A lone tryptophan sits among the leucines, isoleucines and valines of the binding site on this target, a TrmB N-terminal domain-containing transcription regulator protein from unclassified Theionarchaea. The site is mostly helical, with acidic and basic side chains alongside the hydrophobic ones.

The target's sequence is: MRFLMNENLCSKLQIDKMDEDRLLACLLSLNELESTVLFYLFSHPGSTTKEIAQAVDRHRSTIQKALEQLLSQGLALRKANSLSRGYAYTYAAISKKELKKSIVEDVKEWCKIIEEKLIA

The starting design is a 64-residue minibinder: SPEQEKREFIDVYKEGVKILNDTNERIQKSGKISKKHKKLAKRLFKRLKKYLKKFFKVTIATIQ

Predicted starting complex, target first:
Amino acid sequence: MRFLMNENLCSKLQIDKMDEDRLLACLLSLNELESTVLFYLFSHPGSTTKEIAQAVDRHRSTIQKALEQLLSQGLALRKANSLSRGYAYTYAAISKKELKKSIVEDVKEWCKIIEEKLIA
Amino acid sequence: SPEQEKREFIDVYKEGVKILNDTNERIQKSGKISKKHKKLAKRLFKRLKKYLKKFFKVTIATIQ
Repeated sequence: MRFLMNENLCSKLQIDKMDEDRLLACLLSLNELESTVLFYLFSHPGSTTKEIAQAVDRHRSTIQKALEQLLSQGLALRKANSLSRGYAYTYAAISKKELKKSIVEDVKEWCKIIEEKLIA
Repeated sequence: SPEQEKREFIDVYKEGVKILNDTNERIQKSGKISKKHKKLAKRLFKRLKKYLKKFFKVTIATIQ
């Protein structure tokens, strides 16, 4: 499980054209809003997009995009809940145990990528 | 317990910082890396540590 990696961007960076911001974007996949949503979900597992949007004071469409990023990175989980008129999704962060393991692994991978880019 | 969980996250943070610092030290001692790239590495590791610190401060604050 990779917490903070954008491997496609990392593979495209050239050593001669490397700049700090692009390398950092490669290593860090979450923006400030996405991190805020993740931390909200640690405290409020089972939240809907509407509840998150209200709590963070952002538009639902913006929160939906942040949730999609968290899902794609494997940092959040989604459950469909039956309603009288279709479904509502609820979201939770991955377990804190899984997060702790993933962070150490990601930091090691950050270092591997940086050394490879700087030596090559 | 909340106190144990906070300690565990602090320990993960310290481990991450140690890995970053050890790697930067290895880069700075390398004879195969340019001075330009060593300078870039110092800035990059500083920013990564800052990001990691911010992430863990928020994570710990969510523990009941």

It meets the target with two helices and the loop between them. Every structure and every effect on binding described here is computationally predicted, not measured. Each trial makes one mutation in the best binder so far, called the reference.

What happens with phenylalanine in place of Leu48, in the binder's second helix? The mutation is predicted to be neutral. Leucine lies against target Leu24, Leu27 and Trp110, while the ring keeps the latter two and exchanges Leu24 for Val107. One hydrophobic arrangement seems as serviceable as the other, and Leu48 stays.

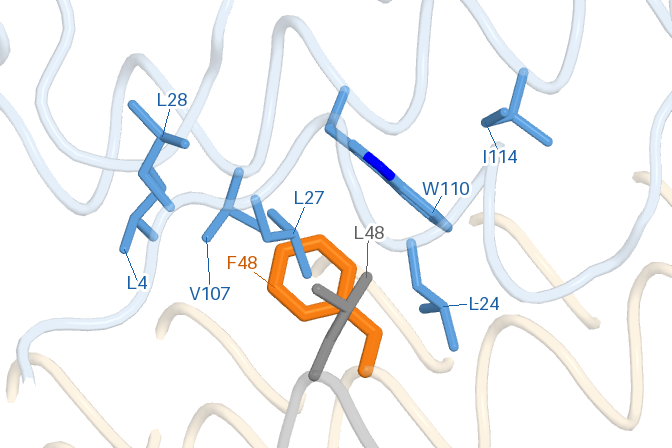
Phenylalanine (new, orange) in place of Leu48 (old, gray), with target residues including Leu24, Leu27, Val107 and Trp110 in blue. Each close-up shows one of several predicted models, with close polar atoms joined by dashes; a bond that most other predictions lack is treated as absent in the text.

Does reversing a charge on the first helix matter, with lysine in place of Glu15? Affinity is expected to stay about level. Both side chains touch target Val104, presumably through their hydrocarbon stems, which would make the charge at the tip unimportant. Binder Lys54 gains a salt bridge to target Glu32, but the reference is unchanged.

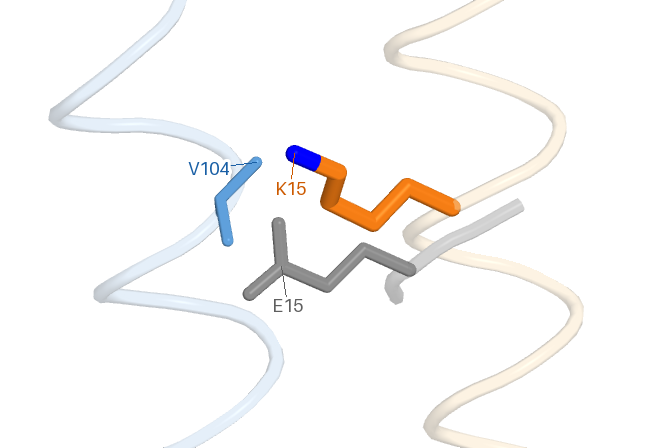
Lysine in place of Glu15, beside target Val104.

How does arginine in place of Leu48 fare? It is predicted to bind about as well as the reference, which keeps its leucine. Arginine gives up target Leu24 but still rests on Trp110, and it forms a hydrogen bond to the Leu27 backbone and a salt bridge to Asp106. These polar partners may repay the cost of bringing a charge into greasy surroundings.

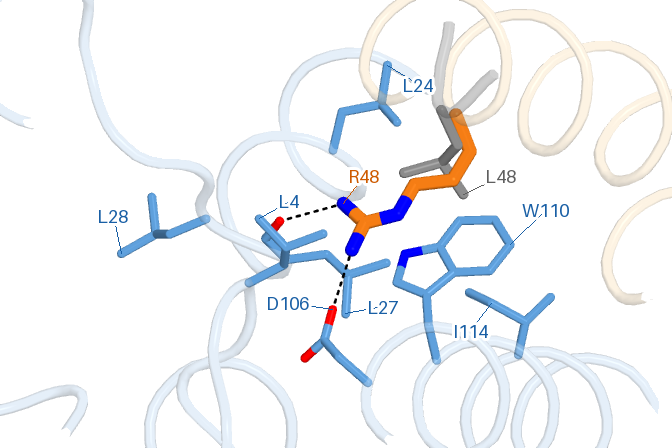
Arginine in place of Leu48, with target Leu24, Leu27, Asp106 and Trp110.

What about isoleucine in place of Arg43, on the second helix? There is no predicted gain or loss. Arginine both leans on target Glu20 and pairs with its charge, whereas isoleucine only leans on it. That salt bridge appears dispensable, perhaps because binder Arg47 also pairs with the same glutamate. The mutation is not kept.

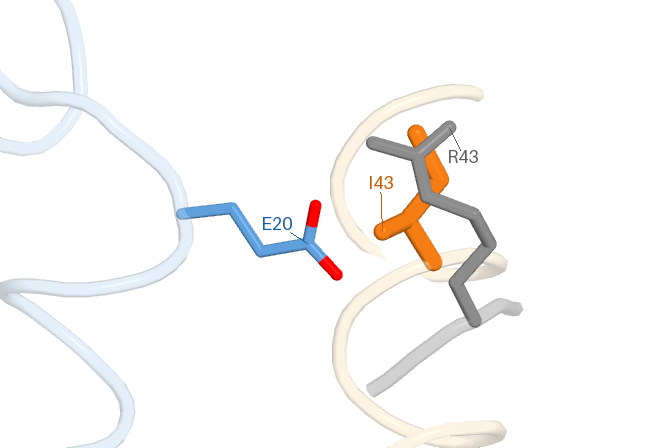
Isoleucine in place of Arg43, beside target Glu20.

Farther along that helix, what does arginine in place of Val58 do? It is expected to enhance affinity, and this variant becomes the reference. Old and new side chains both contact target Phe39, so the contacts alone do not explain the difference. A long, positively charged side chain may suit a spot that has an aromatic ring to lie on and the target's acidic Glu32 nearby.

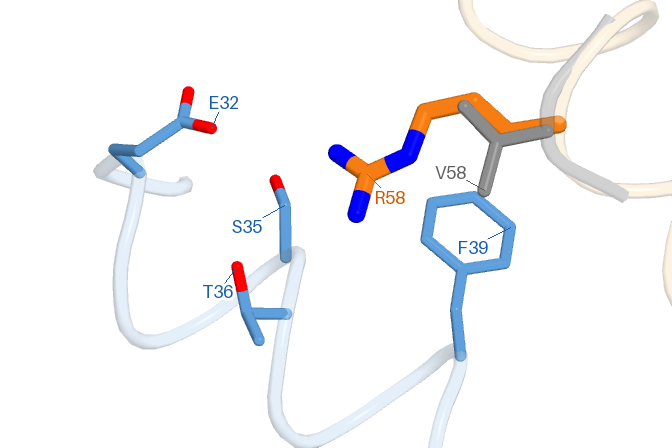
Arginine in place of Val58, with target Glu32, Ser35, Thr36 and Phe39.

With Arg58 carried forward, what follows from valine in place of Leu44, also on the second helix? The result is a better predicted binder and the new reference. Leucine reaches target Leu23, Leu24 and Ile114, while the shorter valine meets Glu20 and Leu23. Elsewhere, binder Leu52 gains target Trp110 as binder Tyr51 loses it, binder Phe55 leaves target Ile103, and binder Thr62 adds a backbone hydrogen bond with target Lys96. The smaller residue may let the whole helix settle differently.

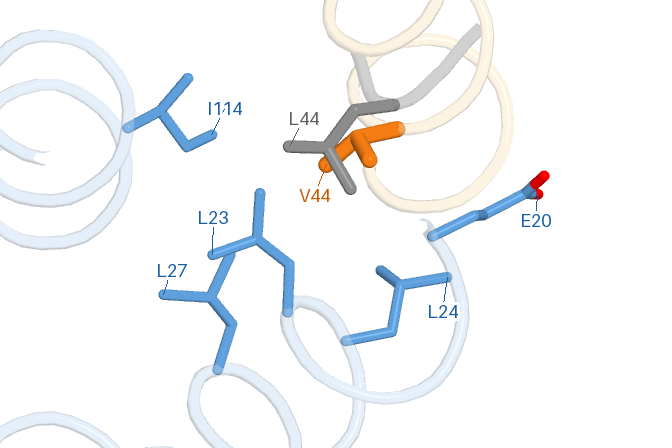
Valine in place of Leu44, with target Glu20, Leu23, Leu24 and Ile114.

One turn along, how does lysine in place of Arg47 compare? Predicted binding hardly moves, so Arg47 remains. Lysine preserves the contacts with target Glu20 and Leu24, including the salt bridge to Glu20, but drops the bridge to Asp21. That extra pairing seems to contribute little.

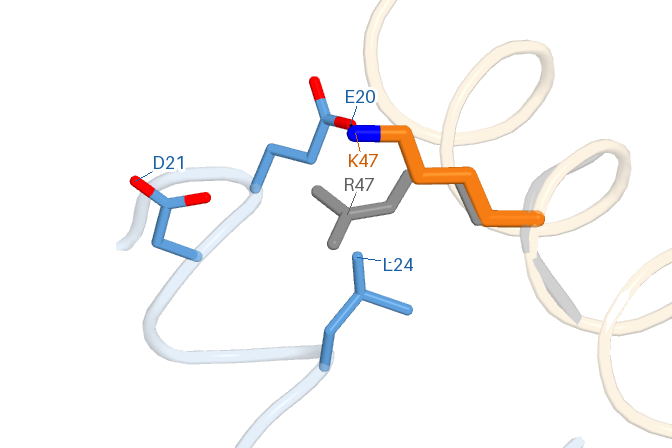
Lysine in place of Arg47, with target Glu20, Asp21 and Leu24.

What is the effect of isoleucine in place of Phe56, on the second helix? It is predicted to be beneficial, and Ile56 joins Arg58 and Val44 in the reference. Phenylalanine rests against target Ile103, which isoleucine only grazes. Meanwhile binder Phe55 regains Ile103 and binder Glu5 and Thr59 settle against target Lys96, though other contacts lapse, including a hydrogen bond from binder Arg58 to target Thr36. The benefit is probably indirect, with less bulk leaving neighbors room to fit.

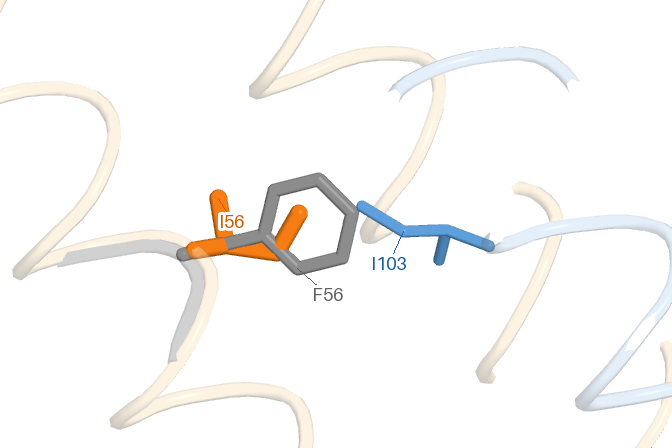
Isoleucine in place of Phe56, with target Ile103.

Near the binder's C-terminus, what comes of tryptophan in place of Thr62? This trial gives a large predicted loss, and the threonine stays. Threonine touches target Phe42 and hydrogen-bonds to Lys96. Tryptophan touches Phe42, Ser43 and Lys96 and moves the hydrogen bond to Ser43, while binder Thr59 loses its contact with that lysine. The contacts offer no clear reason for so large a drop, though the big ring may disturb how the helix end sits.

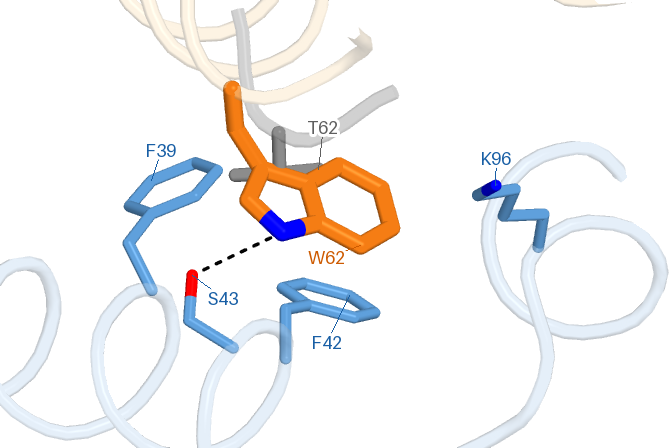
Tryptophan in place of Thr62, with target Phe39, Phe42, Ser43 and Lys96.

Back on the first helix, what does leucine in place of Glu15 bring? It is predicted to be neutral and is not carried forward. Leucine meets target Val104 just as glutamate and lysine do. With acidic, basic and hydrophobic residues faring alike, this position appears undemanding.

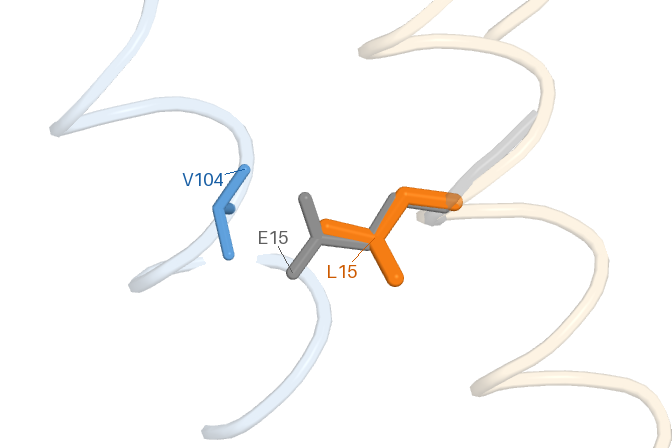
Leucine in place of Glu15, beside target Val104.

How does the second helix respond to tryptophan in place of Thr59? The variant is predicted to bind far worse and is set aside. Threonine contacts target Lys96, whereas tryptophan reaches Phe39, Phe42 and Leu99. These look like good partners for an aromatic ring, but binder Phe9 loses target Lys96 and Leu99, and binder Glu5 also comes off Lys96. The ring may win its place by displacing the first helix.

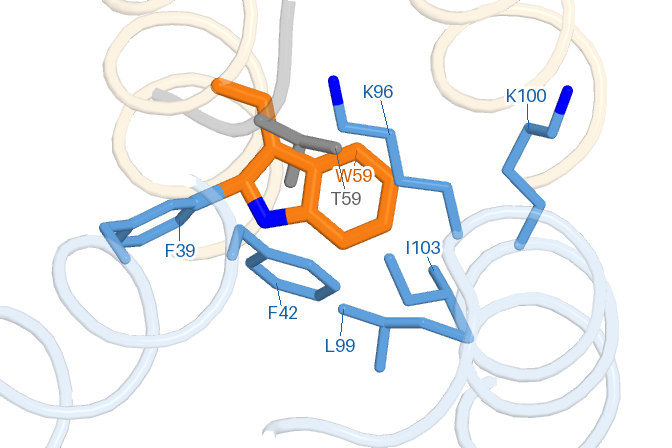
Tryptophan in place of Thr59, with target Phe39, Phe42, Lys96 and Leu99.

Does lysine in place of Arg58 make a difference? Expected affinity is much the same, and the reference keeps arginine. Lysine still lies on target Phe39 but lacks the salt bridge that arginine makes with Glu32 in the current reference. This suggests that length or positive charge counts for more here than that particular pairing.

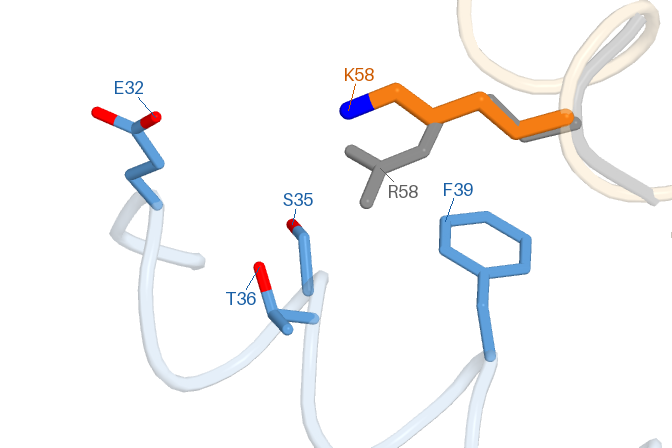
Lysine in place of Arg58, with target Glu32, Ser35, Thr36 and Phe39.

What happens with proline in place of Leu20, within the first helix? It is expected to reduce affinity sharply, so leucine is retained. The position's contact shifts from target Val107 to Cys111, and on the other helix binder Leu48 loses target Leu24 and Leu28. Proline cannot donate the backbone hydrogen bond that a helix relies on, so a distortion spreading through the binder is a plausible cause.

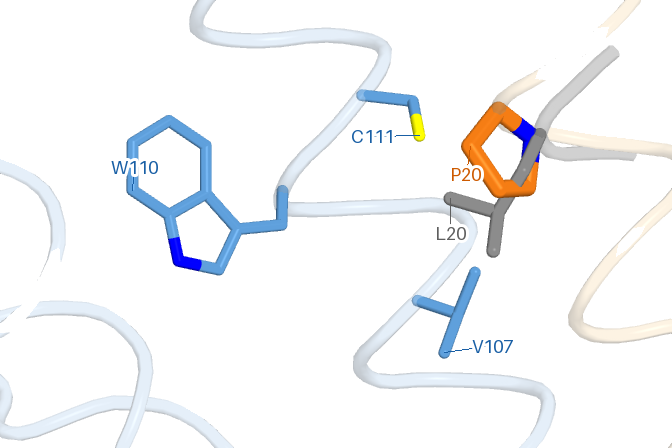
Proline in place of Leu20, with target Val107, Trp110 and Cys111.

And lysine in place of Thr23, a turn farther on? The prediction is for little change, and Thr23 stays. Threonine touches target Cys111 and Glu115; lysine keeps Cys111 and forms a salt bridge with Glu115. Binder Arg26 loses its own bridge to that glutamate, so the new pairing seems merely to replace an old one.

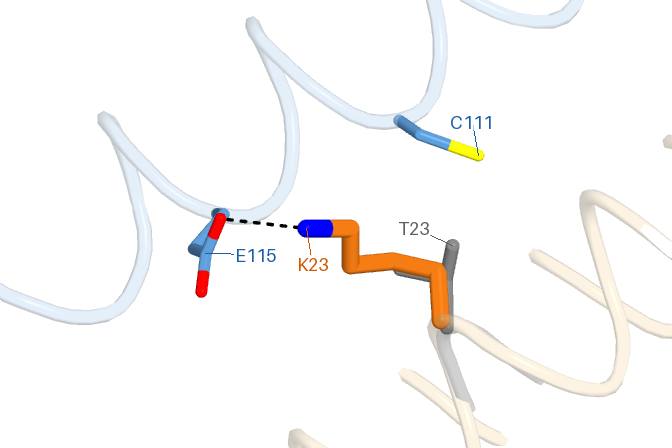
Lysine in place of Thr23, with target Cys111 and Glu115.

How does leucine in place of Phe55 fare, on the second helix? It makes a poorer predicted binder, and the reference stands. The ring sits among target Leu38, Phe39, Leu99 and Ile103. Leucine holds Phe39 and Ile103 and picks up Phe3, but lets go of Leu38 and Leu99. Although it too is hydrophobic, it probably fills this pocket less completely.

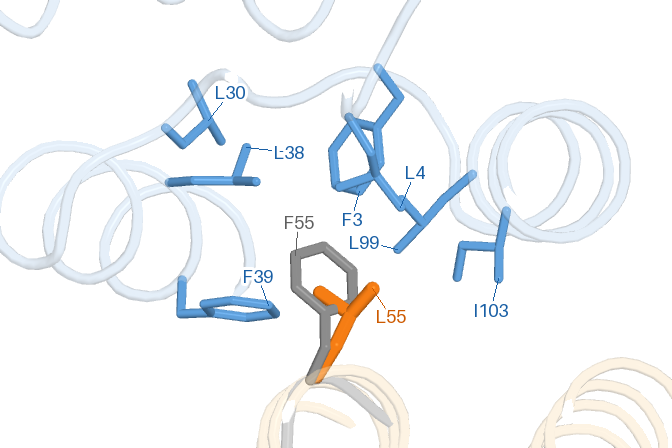
Leucine in place of Phe55, with target Phe3, Leu38, Phe39, Leu99 and Ile103.

What of methionine in place of Leu20? This mutation is predicted to be neutral and is not adopted. Methionine keeps leucine's contact with target Val107 and extends to Trp110 and Cys111, while binder Ile27 loses target Leu118 and binder Leu52 loses target Val107. These changes may cancel out, and methionine, unlike proline, is comfortable in a helix.

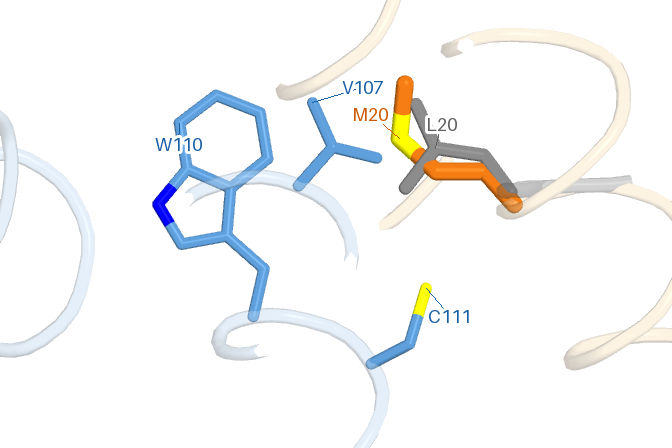
Methionine in place of Leu20, with target Val107, Trp110 and Cys111.

Early in the first helix, what does arginine in place of Phe9 do? It is predicted to be strongly deleterious, and phenylalanine stays. The ring nestles against target Lys96, Leu99 and Lys100, whereas arginine finds no lasting contact. Lysine stems offer hydrocarbon surface to a ring, but their charged tips would tend to repel arginine, so both lost packing and like charges may be responsible.

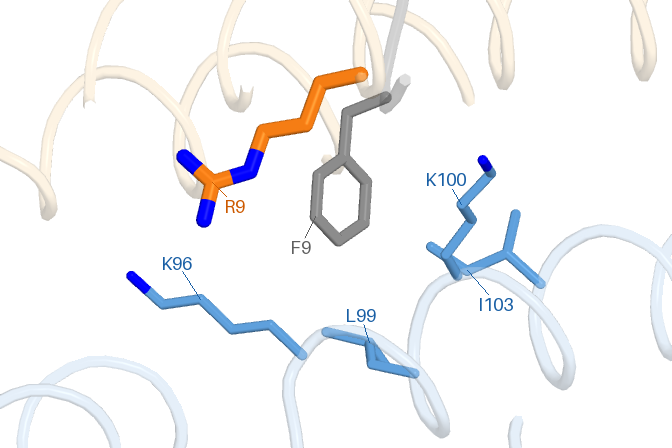
Arginine in place of Phe9, with target Lys96, Leu99, Lys100 and Ile103.

The best design of the series carries valine in place of Leu44, isoleucine in place of Phe56 and arginine in place of Val58. It is predicted to bind far better than the start, and its interface is modelled with confidence.

Its sequence is: SPEQEKREFIDVYKEGVKILNDTNERIQKSGKISKKHKKLAKRVFKRLKKYLKKFIKRTIATIQ

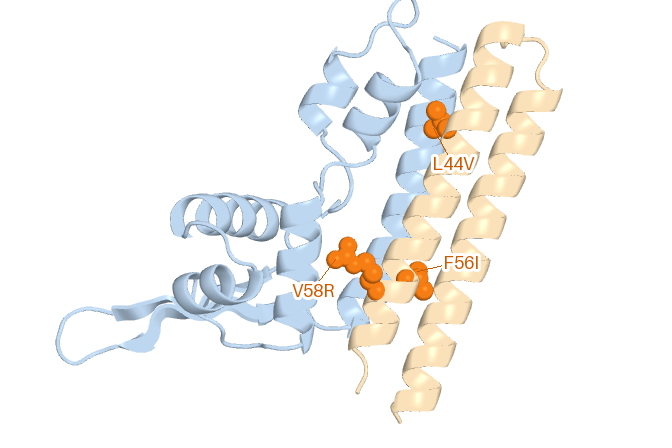
The whole final complex, with the target pale blue, the binder pale orange and the changed side chains Val44, Ile56 and Arg58 as orange spheres.

What, then, does this target want from a binder? The predictions favor two intact helices presenting a largely hydrophobic face. The clearest anchors are aromatic: binder Phe9 against target Leu99 and its neighboring lysines, and binder Phe55 in the pocket of target Leu38, Phe39, Leu99 and Ile103. Binder position 20 takes leucine or methionine against target Val107, and position 48 accepts leucine, phenylalanine or arginine against target Trp110. Binder Val12, Ile19, Ile27, Ile33 and Leu52 extend the modelled hydrophobic face, though no trial tests them.

Around the anchors, the predictions favor modest size, with valine at binder position 44, isoleucine at 56 and threonine at 59 and 62. Position 58 does best with a long basic side chain, arginine or lysine, on target Phe39. Position 15 is permissive, and individual salt bridges from positions 23, 43 and 47 make little predicted difference. The changes to avoid are proline at 20, arginine at 9, tryptophan at 59 or 62 and, less severely, trading the ring at 55 for leucine.